Tuning a minibinder against a MarR family regulator

The starting design is a 94-residue minibinder that rests its first and third helices against a DNA-binding MarR family transcriptional regulator from Actinomycetes.

Target: MELDNAVFHLLRRALQEHTANWQAQLPRMTKPQYAVLRAVYEHPGLEQAALGQLAAIDKATLASLLLRLEQRGLLLRTVDAGDRRRRLLQLTDEGRATLEQAAPVADSVDSAMLERLHLHERDQLRQLLGKLTAPPESAPEAESPGTRH

Starting design: HPPSGLSEKEYKDFIEALEVALDWFFEAFLNSYDDDDDDDEVDKKIKKIFNKKFKGVFEKYKDKMPLKELKAYLLAYYIKAYNEVQDYRRLRRQ

Structure prediction before any mutation:
Amino acid sequence: MELDNAVFHLLRRALQEHTANWQAQLPRMTKPQYAVLRAVYEHPGLEQAALGQLAAIDKATLASLLLRLEQRGLLLRTVDAGDRRRRLLQLTDEGRATLEQAAPVADSVDSAMLERLHLHERDQLRQLLGKLTAPPESAPEAESPGTRH
Amino acid sequence: HPPSGLSEKEYKDFIEALEVALDWFFEAFLNSYDDDDDDDEVDKKIKKIFNKKFKGVFEKYKDKMPLKELKAYLLAYYIKAYNEVQDYRRLRRQ
Repeated sequence: MELDNAVFHLLRRALQEHTANWQAQLPRMTKPQYAVLRAVYEHPGLEQAALGQLAAIDKATLASLLLRLEQRGLLLRTVDAGDRRRRLLQLTDEGRATLEQAAPVADSVDSAMLERLHLHERDQLRQLLGKLTAPPESAPEAESPGTRH
Repeated sequence: HPPSGLSEKEYKDFIEALEVALDWFFEAFLNSYDDDDDDDEVDKKIKKIFNKKFKGVFEKYKDKMPLKELKAYLLAYYIKAYNEVQDYRRLRRQ
């Protein structure tokens, strides 16, 4: 079996091209940095631990990203007055403006690659990737003998 | 204080270019990082990725400012990149 036909090799190649296209259009913001800013924009006052789960970013990676974004003046971390162990996240005015300018460009990067697919294929791809990445099901035991049809 | 040959605006653009290169350095490092890498493998990855990601800054500015000053900034950013990787590794072990 050729490596070029392996599904996860194809996914790796697609993501590498997407990153190259992203860097060409948004050279001042990495994809994980965008994800962090977006999550904080959508959830002002979000706790750092909750951000990691929302953005699907591990704890160490997130800590490093937040330090960099804070150093760039794009977000602030504050200590919760009620619990000093909690770090609350907010975008600065510059962070909000940067994200708002980046968002339509980020959408365009995605769309430019998806244009290789017909509209129904884009929907199918989304559905298939959704199935592939779904958390372990909590529904009844999956001992099904197969499709009845 | 801006390097010789750069206006204040050009200096801000230069620093931004260095910060952008550092951001892309760190993303590339994370994508290649293996928890099983020893210190020697990590050092090799840092050097390789740093050279790749900062090449554009070197090429853009090598003729716009004194080479000695450009190399000093690149060395400072290599140390910065190294320290950020070590901070990341420390957090991984927590």

The binder's first helix sets acidic side chains against target Arg28, Arg68 and Arg72, while its third lies over target Ala60 and Thr61. All structures and binding effects here are computed predictions, not laboratory measurements. Each trial makes substitutions in the template, the best binder so far.

Is p.Glu16Pro + p.Glu19Leu + p.Arg92Asn a predicted upgrade? The original residues form salt bridges with target Arg28, Arg68 and Asp58, respectively. No, it is a large downgrade, with no reliable binding arrangement. Lost charge pairing or a proline disturbing the first helix could be responsible.

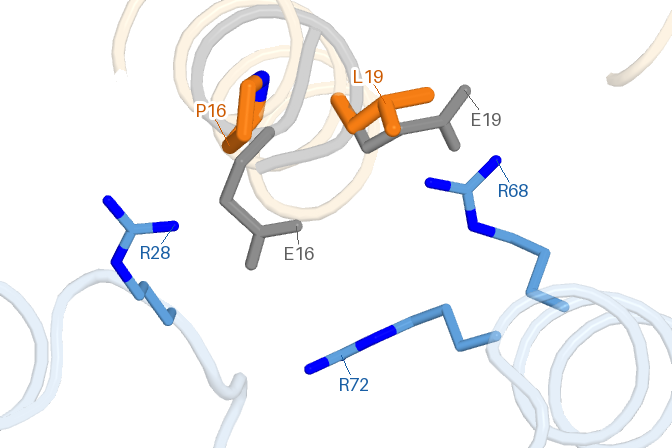
Substitutions p.Glu19Leu and p.Glu16Pro by target Arg28, Arg68 and Arg72, with old side chains gray, new ones orange and target residues blue. Throughout, dashed lines are the polar contacts of just the one model drawn; the discussion ignores those that don't recur across predictions.

Is predicted binding enhanced by p.Trp24Thr + p.Glu27Asp + p.Glu84Gln? Binder Trp24 lies against target Trp22, Gln23 and Thr30, Glu27 meets Thr30, and Glu84 grazes Arg68 and Gln71. No, it is essentially unaltered. Thr24 makes only faint contact, Asp27 still meets target Thr30, and Gln84 settles against Arg68, so losses and gains may cancel.

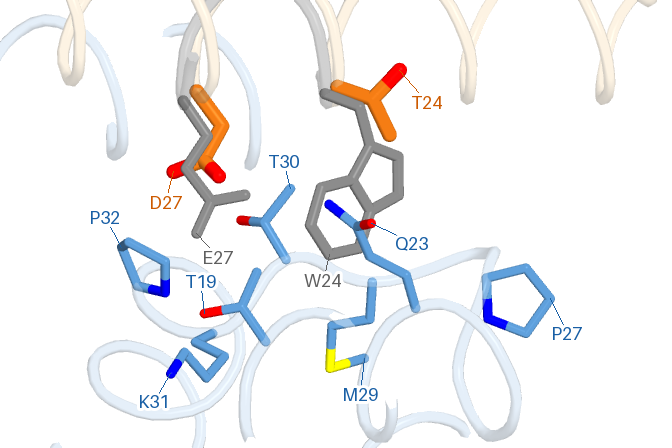
Substitutions p.Trp24Thr and p.Glu27Asp near target Gln23, Pro27 and Thr30.

Would p.Glu84Leu alone leave predicted binding unaffected? This third-helix glutamate only skims target Arg68 and Gln71. No, binding is predicted to rise sharply. Leucine rests against target Arg68, probably because an arginine's hydrocarbon stem offers a nonpolar surface, and binder Glu16 gains a salt bridge to target Arg72. This variant becomes the template.

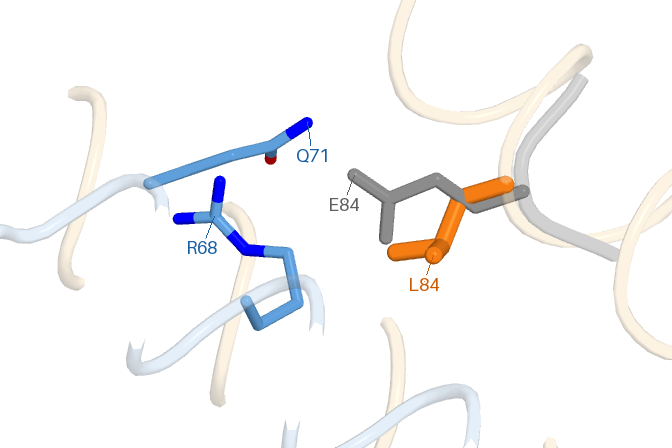
Substitution p.Glu84Leu beside target Arg68 and Gln71.

Quick sanity check on p.Glu19Asp + p.Val20Gly + p.Glu27Tyr: predicted gain, loss, or wash? These first-helix residues contact target Arg68, Arg28 and Thr30, respectively. Gain, and all three carry forward. Asp19 keeps the salt bridge and meets target Arg72, while Gly20 makes little contact. Tyr27 covers target Thr19, Thr30 and Pro32 and hydrogen-bonds to Thr19. Its broad ring plausibly helps, though no substitution is isolated.

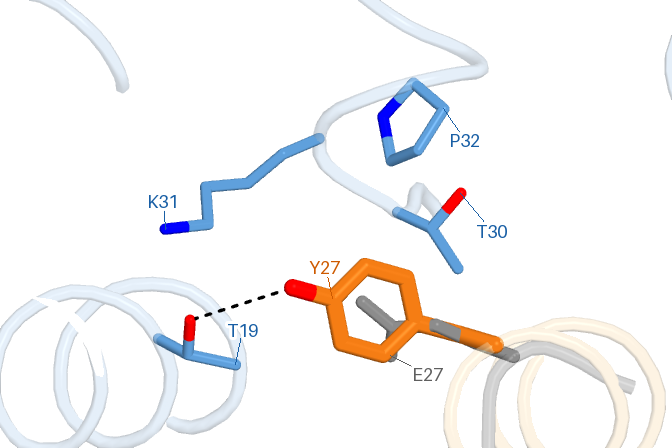
Substitution p.Glu27Tyr among target Thr19, Thr30, Lys31 and Pro32.

Is p.Phe26Tyr an upgrade in the model? The first-helix phenylalanine leans on target Ser64. No, it is a steep downgrade, even though tyrosine keeps that contact and adds a hydrogen bond to the serine. The contacts do not explain this; burying a hydroxyl may cost more than the bond repays.

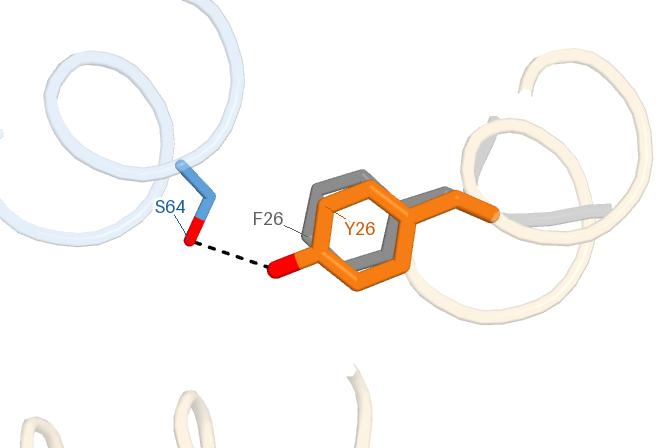
Substitution p.Phe26Tyr next to target Ser64.

Does p.Trp24Ile + p.Lys53Thr + p.Arg92His enhance predicted binding? Binder Trp24 spreads across target Trp22 and its neighbors and hydrogen-bonds to the Pro27 backbone. Lys53, on the second helix, hydrogen-bonds to target Gln23, and Arg92 touches Ala60. No, it is greatly diminished, and the placement becomes uncertain. Losing tryptophan may contribute, but an earlier variant tolerated threonine there, so the cause remains open.

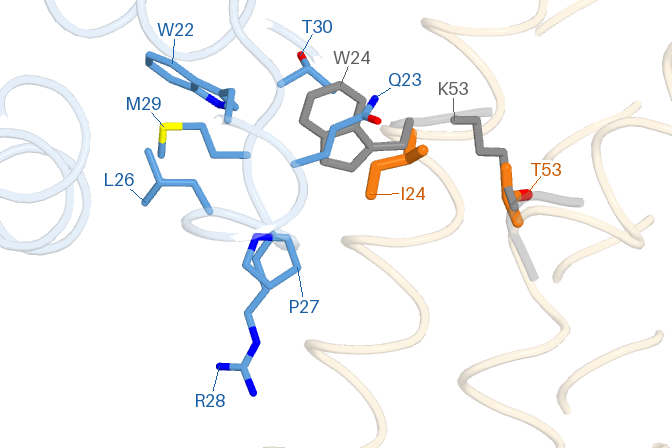
Substitutions p.Trp24Ile and p.Lys53Thr near target Trp22, Gln23 and Pro27.

Is it true that p.Asp23Asn + p.Tyr27Leu + p.Leu84Ile would leave computed binding unaffected? Binder Asp23 pairs with target Arg68 and Arg72 and hydrogen-bonds to Gln33, Tyr27 covers the Thr30 patch, and Leu84 meets Arg68. No, computed binding drops heavily, leaving no dependable arrangement. Removing a charge, losing a ring and reshaping the leucine could each contribute.

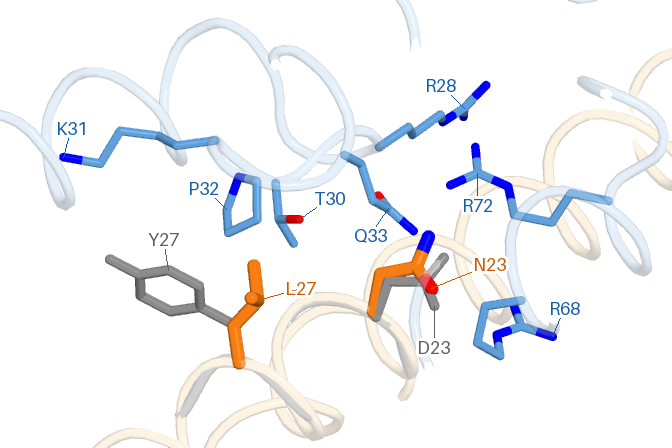
Substitutions p.Tyr27Leu and p.Asp23Asn, overlaid on the template's pose, near target Thr30, Gln33, Arg68 and Arg72.

Is p.Arg92Lys a predicted gain, loss, or wash? In the template, this arginine near the binder's end rests on target Ala60 without its initial salt bridge. A wash. Lysine makes the same contact, suggesting that either long, positive side chain serves. The template keeps arginine.

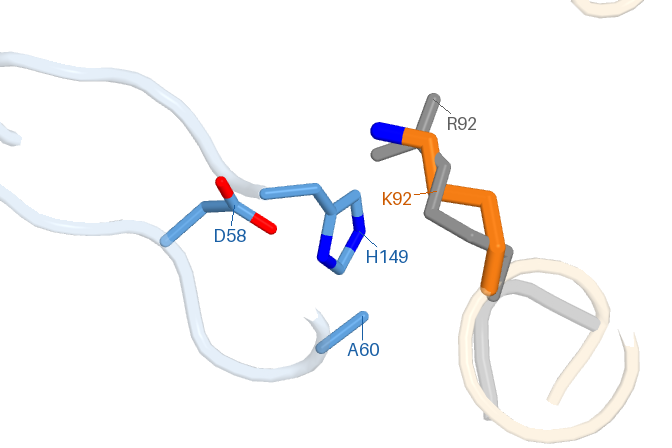
Substitution p.Arg92Lys near target Asp58 and Ala60.

Is p.Leu22Ser a predicted upgrade? This first-helix leucine presses against target Arg68. No, it is a major downgrade. Serine makes no lasting target contact, and binder Leu84 also loses touch with Arg68. The leucines probably work together to cradle the arginine.

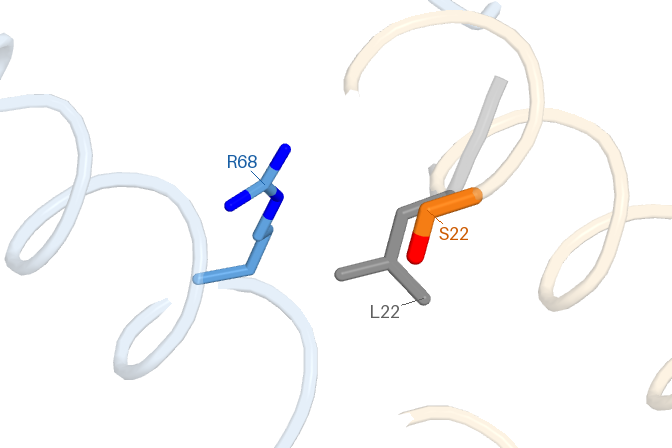
Substitution p.Leu22Ser beside target Arg68.

Is modelled binding enhanced by p.Asp87Phe? This third-helix aspartate has no persistent contact with the target. Yes, it is enhanced. Phenylalanine reaches Ala63, Ser64 and Leu67 on a target helix, probably shielding a largely nonpolar patch that suits a ring better than a charge. This variant is the new template.

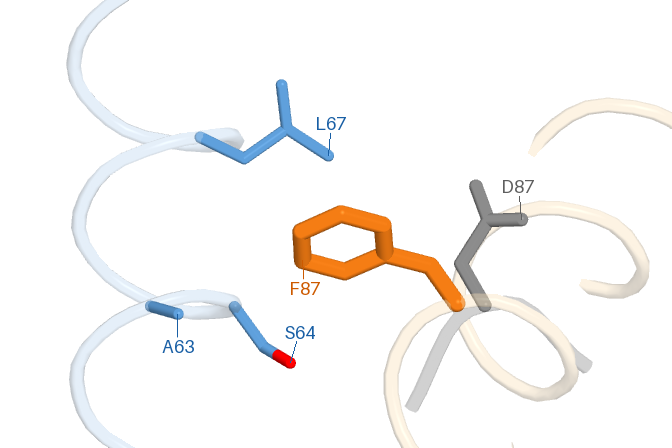
Substitution p.Asp87Phe with target Ala63, Ser64 and Leu67.

Would p.Glu16Leu + p.Tyr88Phe + p.Leu91Val leave predicted binding unaffected? Binder Glu16 pairs with target Arg28 but sits near the like-charged Glu94. Tyr88 covers target Ala60 and Thr61, and Leu91 touches Ala60. Yes, essentially unaffected. Leu16 still meets target Arg28, perhaps trading lost attraction for relieved repulsion. Phe88 retains the ring's contacts, and Val91 adds target Lys59 and Ala63.

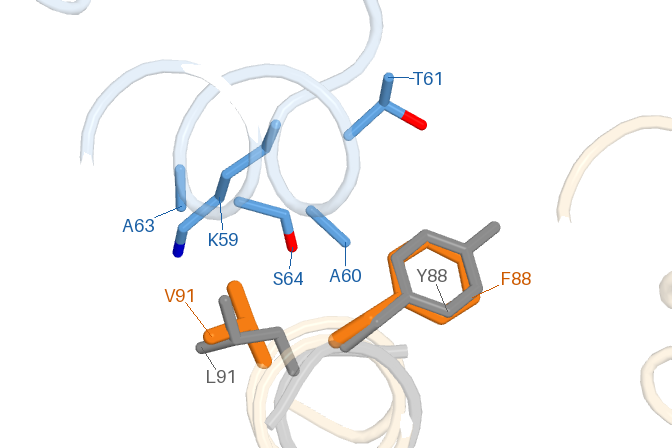
Substitutions p.Tyr88Phe and p.Leu91Val near target Lys59, Ala60, Thr61 and Ala63.

Quick check on p.Glu16Leu + p.Ser32Val + p.Tyr88Phe: predicted gain, loss, or wash? Binder Glu16 and Tyr88 sit as just described, while first-helix Ser32 stays off the target. Wash. Val32 also stays clear, and Leu16 and Phe88 keep the same packing partners. Neither the glutamate's charge nor the tyrosine's hydroxyl appears essential.

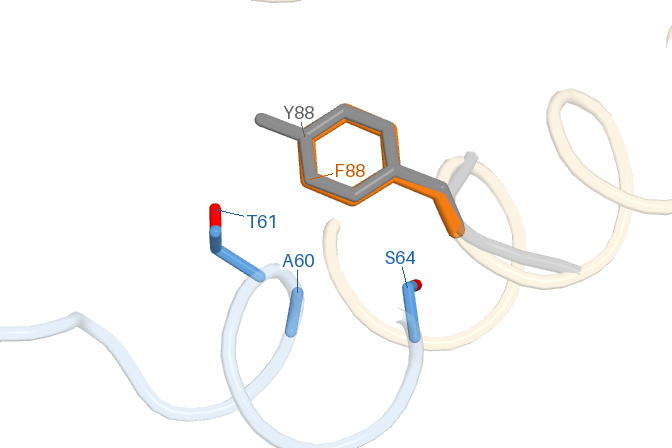
Substitution p.Tyr88Phe by target Ala60, Thr61 and Ser64.

Is p.Tyr27Lys a computed upgrade? The tyrosine hydrogen-bonds to target Thr19 and lies over Thr30 and Pro32. No, it is a severe downgrade, without a trustworthy placement. Lysine gives up the flat ring and brings positive charge near target Lys31. Since acidic residues were tolerated here in earlier designs, charge may matter alongside lost packing.

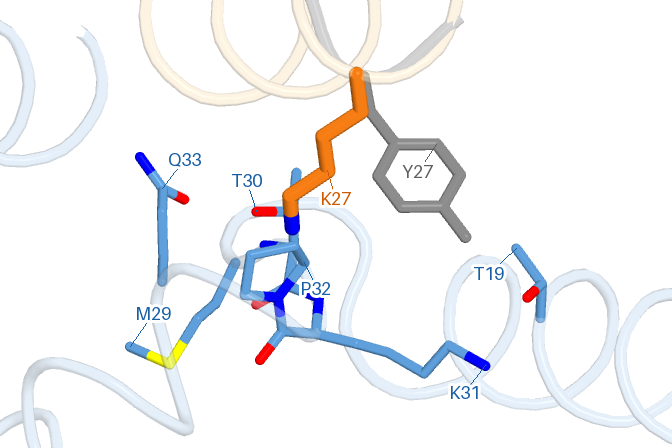
Substitution p.Tyr27Lys, overlaid on the template's pose, near target Thr19, Thr30, Lys31 and Pro32.

Is predicted binding enhanced by p.Leu22Trp? The leucine sits against target Arg68. No, it is strongly diminished. Tryptophan still touches the arginine, but binder Leu84 loses that contact and binder Asp19 stops packing against target Arg72. Taken with the serine result, this suggests a space fitted to leucine, which a large ring crowds.

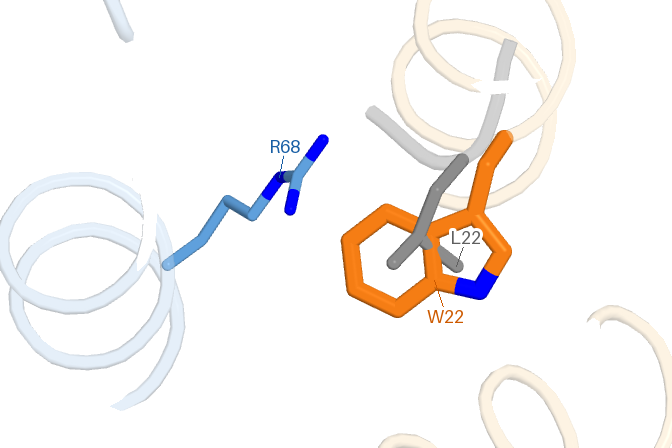
Substitution p.Leu22Trp beside target Arg68.

Is it true that p.Leu91Val alone would leave modelled binding unaffected? This third-helix leucine touches target Ala60. Yes, essentially unaffected. Valine keeps that contact and adds target Lys59 and Ala63, yet the extra contacts bring no clear predicted benefit. Either aliphatic side chain seems adequate.

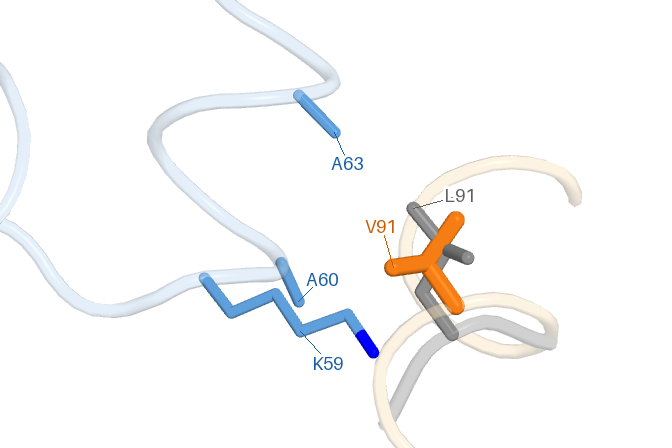
Substitution p.Leu91Val near target Lys59, Ala60 and Ala63.

And p.Ser7Asn + p.Tyr88Phe + p.Leu91Val: predicted gain, loss, or wash? Binder Ser7 lies in a loop without steady target contact, while Tyr88 and Leu91 share target Ala60. Wash. Asn7 stays unengaged, Phe88 covers target Ala60 and Thr61, and Val91 meets Lys59 and Ala60. These conservative exchanges apparently preserve the fit.

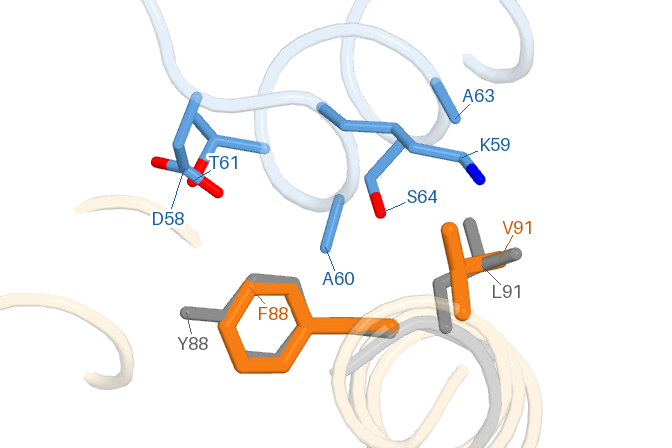
Substitutions p.Tyr88Phe and p.Leu91Val by target Lys59, Ala60 and Thr61.

The best design overall carries p.Glu19Asp + p.Val20Gly + p.Glu27Tyr + p.Glu84Leu + p.Asp87Phe. It is predicted to bind far better than the starting design, with a confidently modelled interface.

Final design: HPPSGLSEKEYKDFIEALDGALDWFFYAFLNSYDDDDDDDEVDKKIKKIFNKKFKGVFEKYKDKMPLKELKAYLLAYYIKAYNLVQFYRRLRRQ

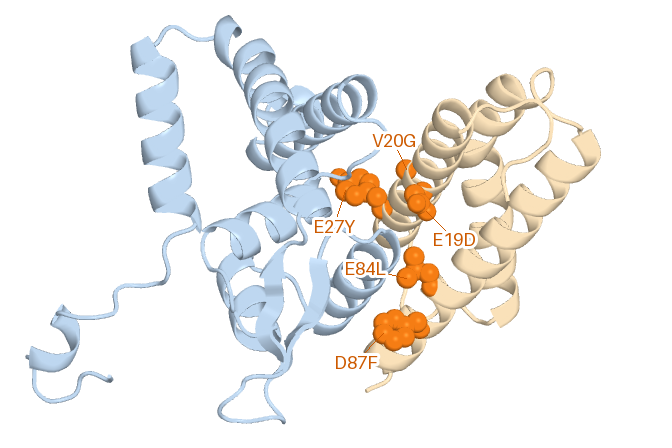
The whole final complex, with the target pale blue, the binder pale orange and side chains that differ from the start as orange spheres.

The predictions favor surrounding target Arg68 with both grease and charge: binder Leu22 and Leu84 against the side chain, with Asp19 and Asp23 supplying salt bridges, although neither acid is tested alone. They also favor aromatic rings, with binder Phe26 at target Ser64, Phe87 over Ala63 and Leu67, and Tyr27 across Thr19, Thr30 and Pro32. Binder Trp24 makes broad contact, but its necessity is unproven.

Other binder positions look more forgiving, accepting glutamate or leucine at 16, tyrosine or phenylalanine at 88, leucine or valine at 91, and arginine or lysine at 92. The predictions argue against serine or tryptophan at 22, an added hydroxyl at 26, and lysine at 27.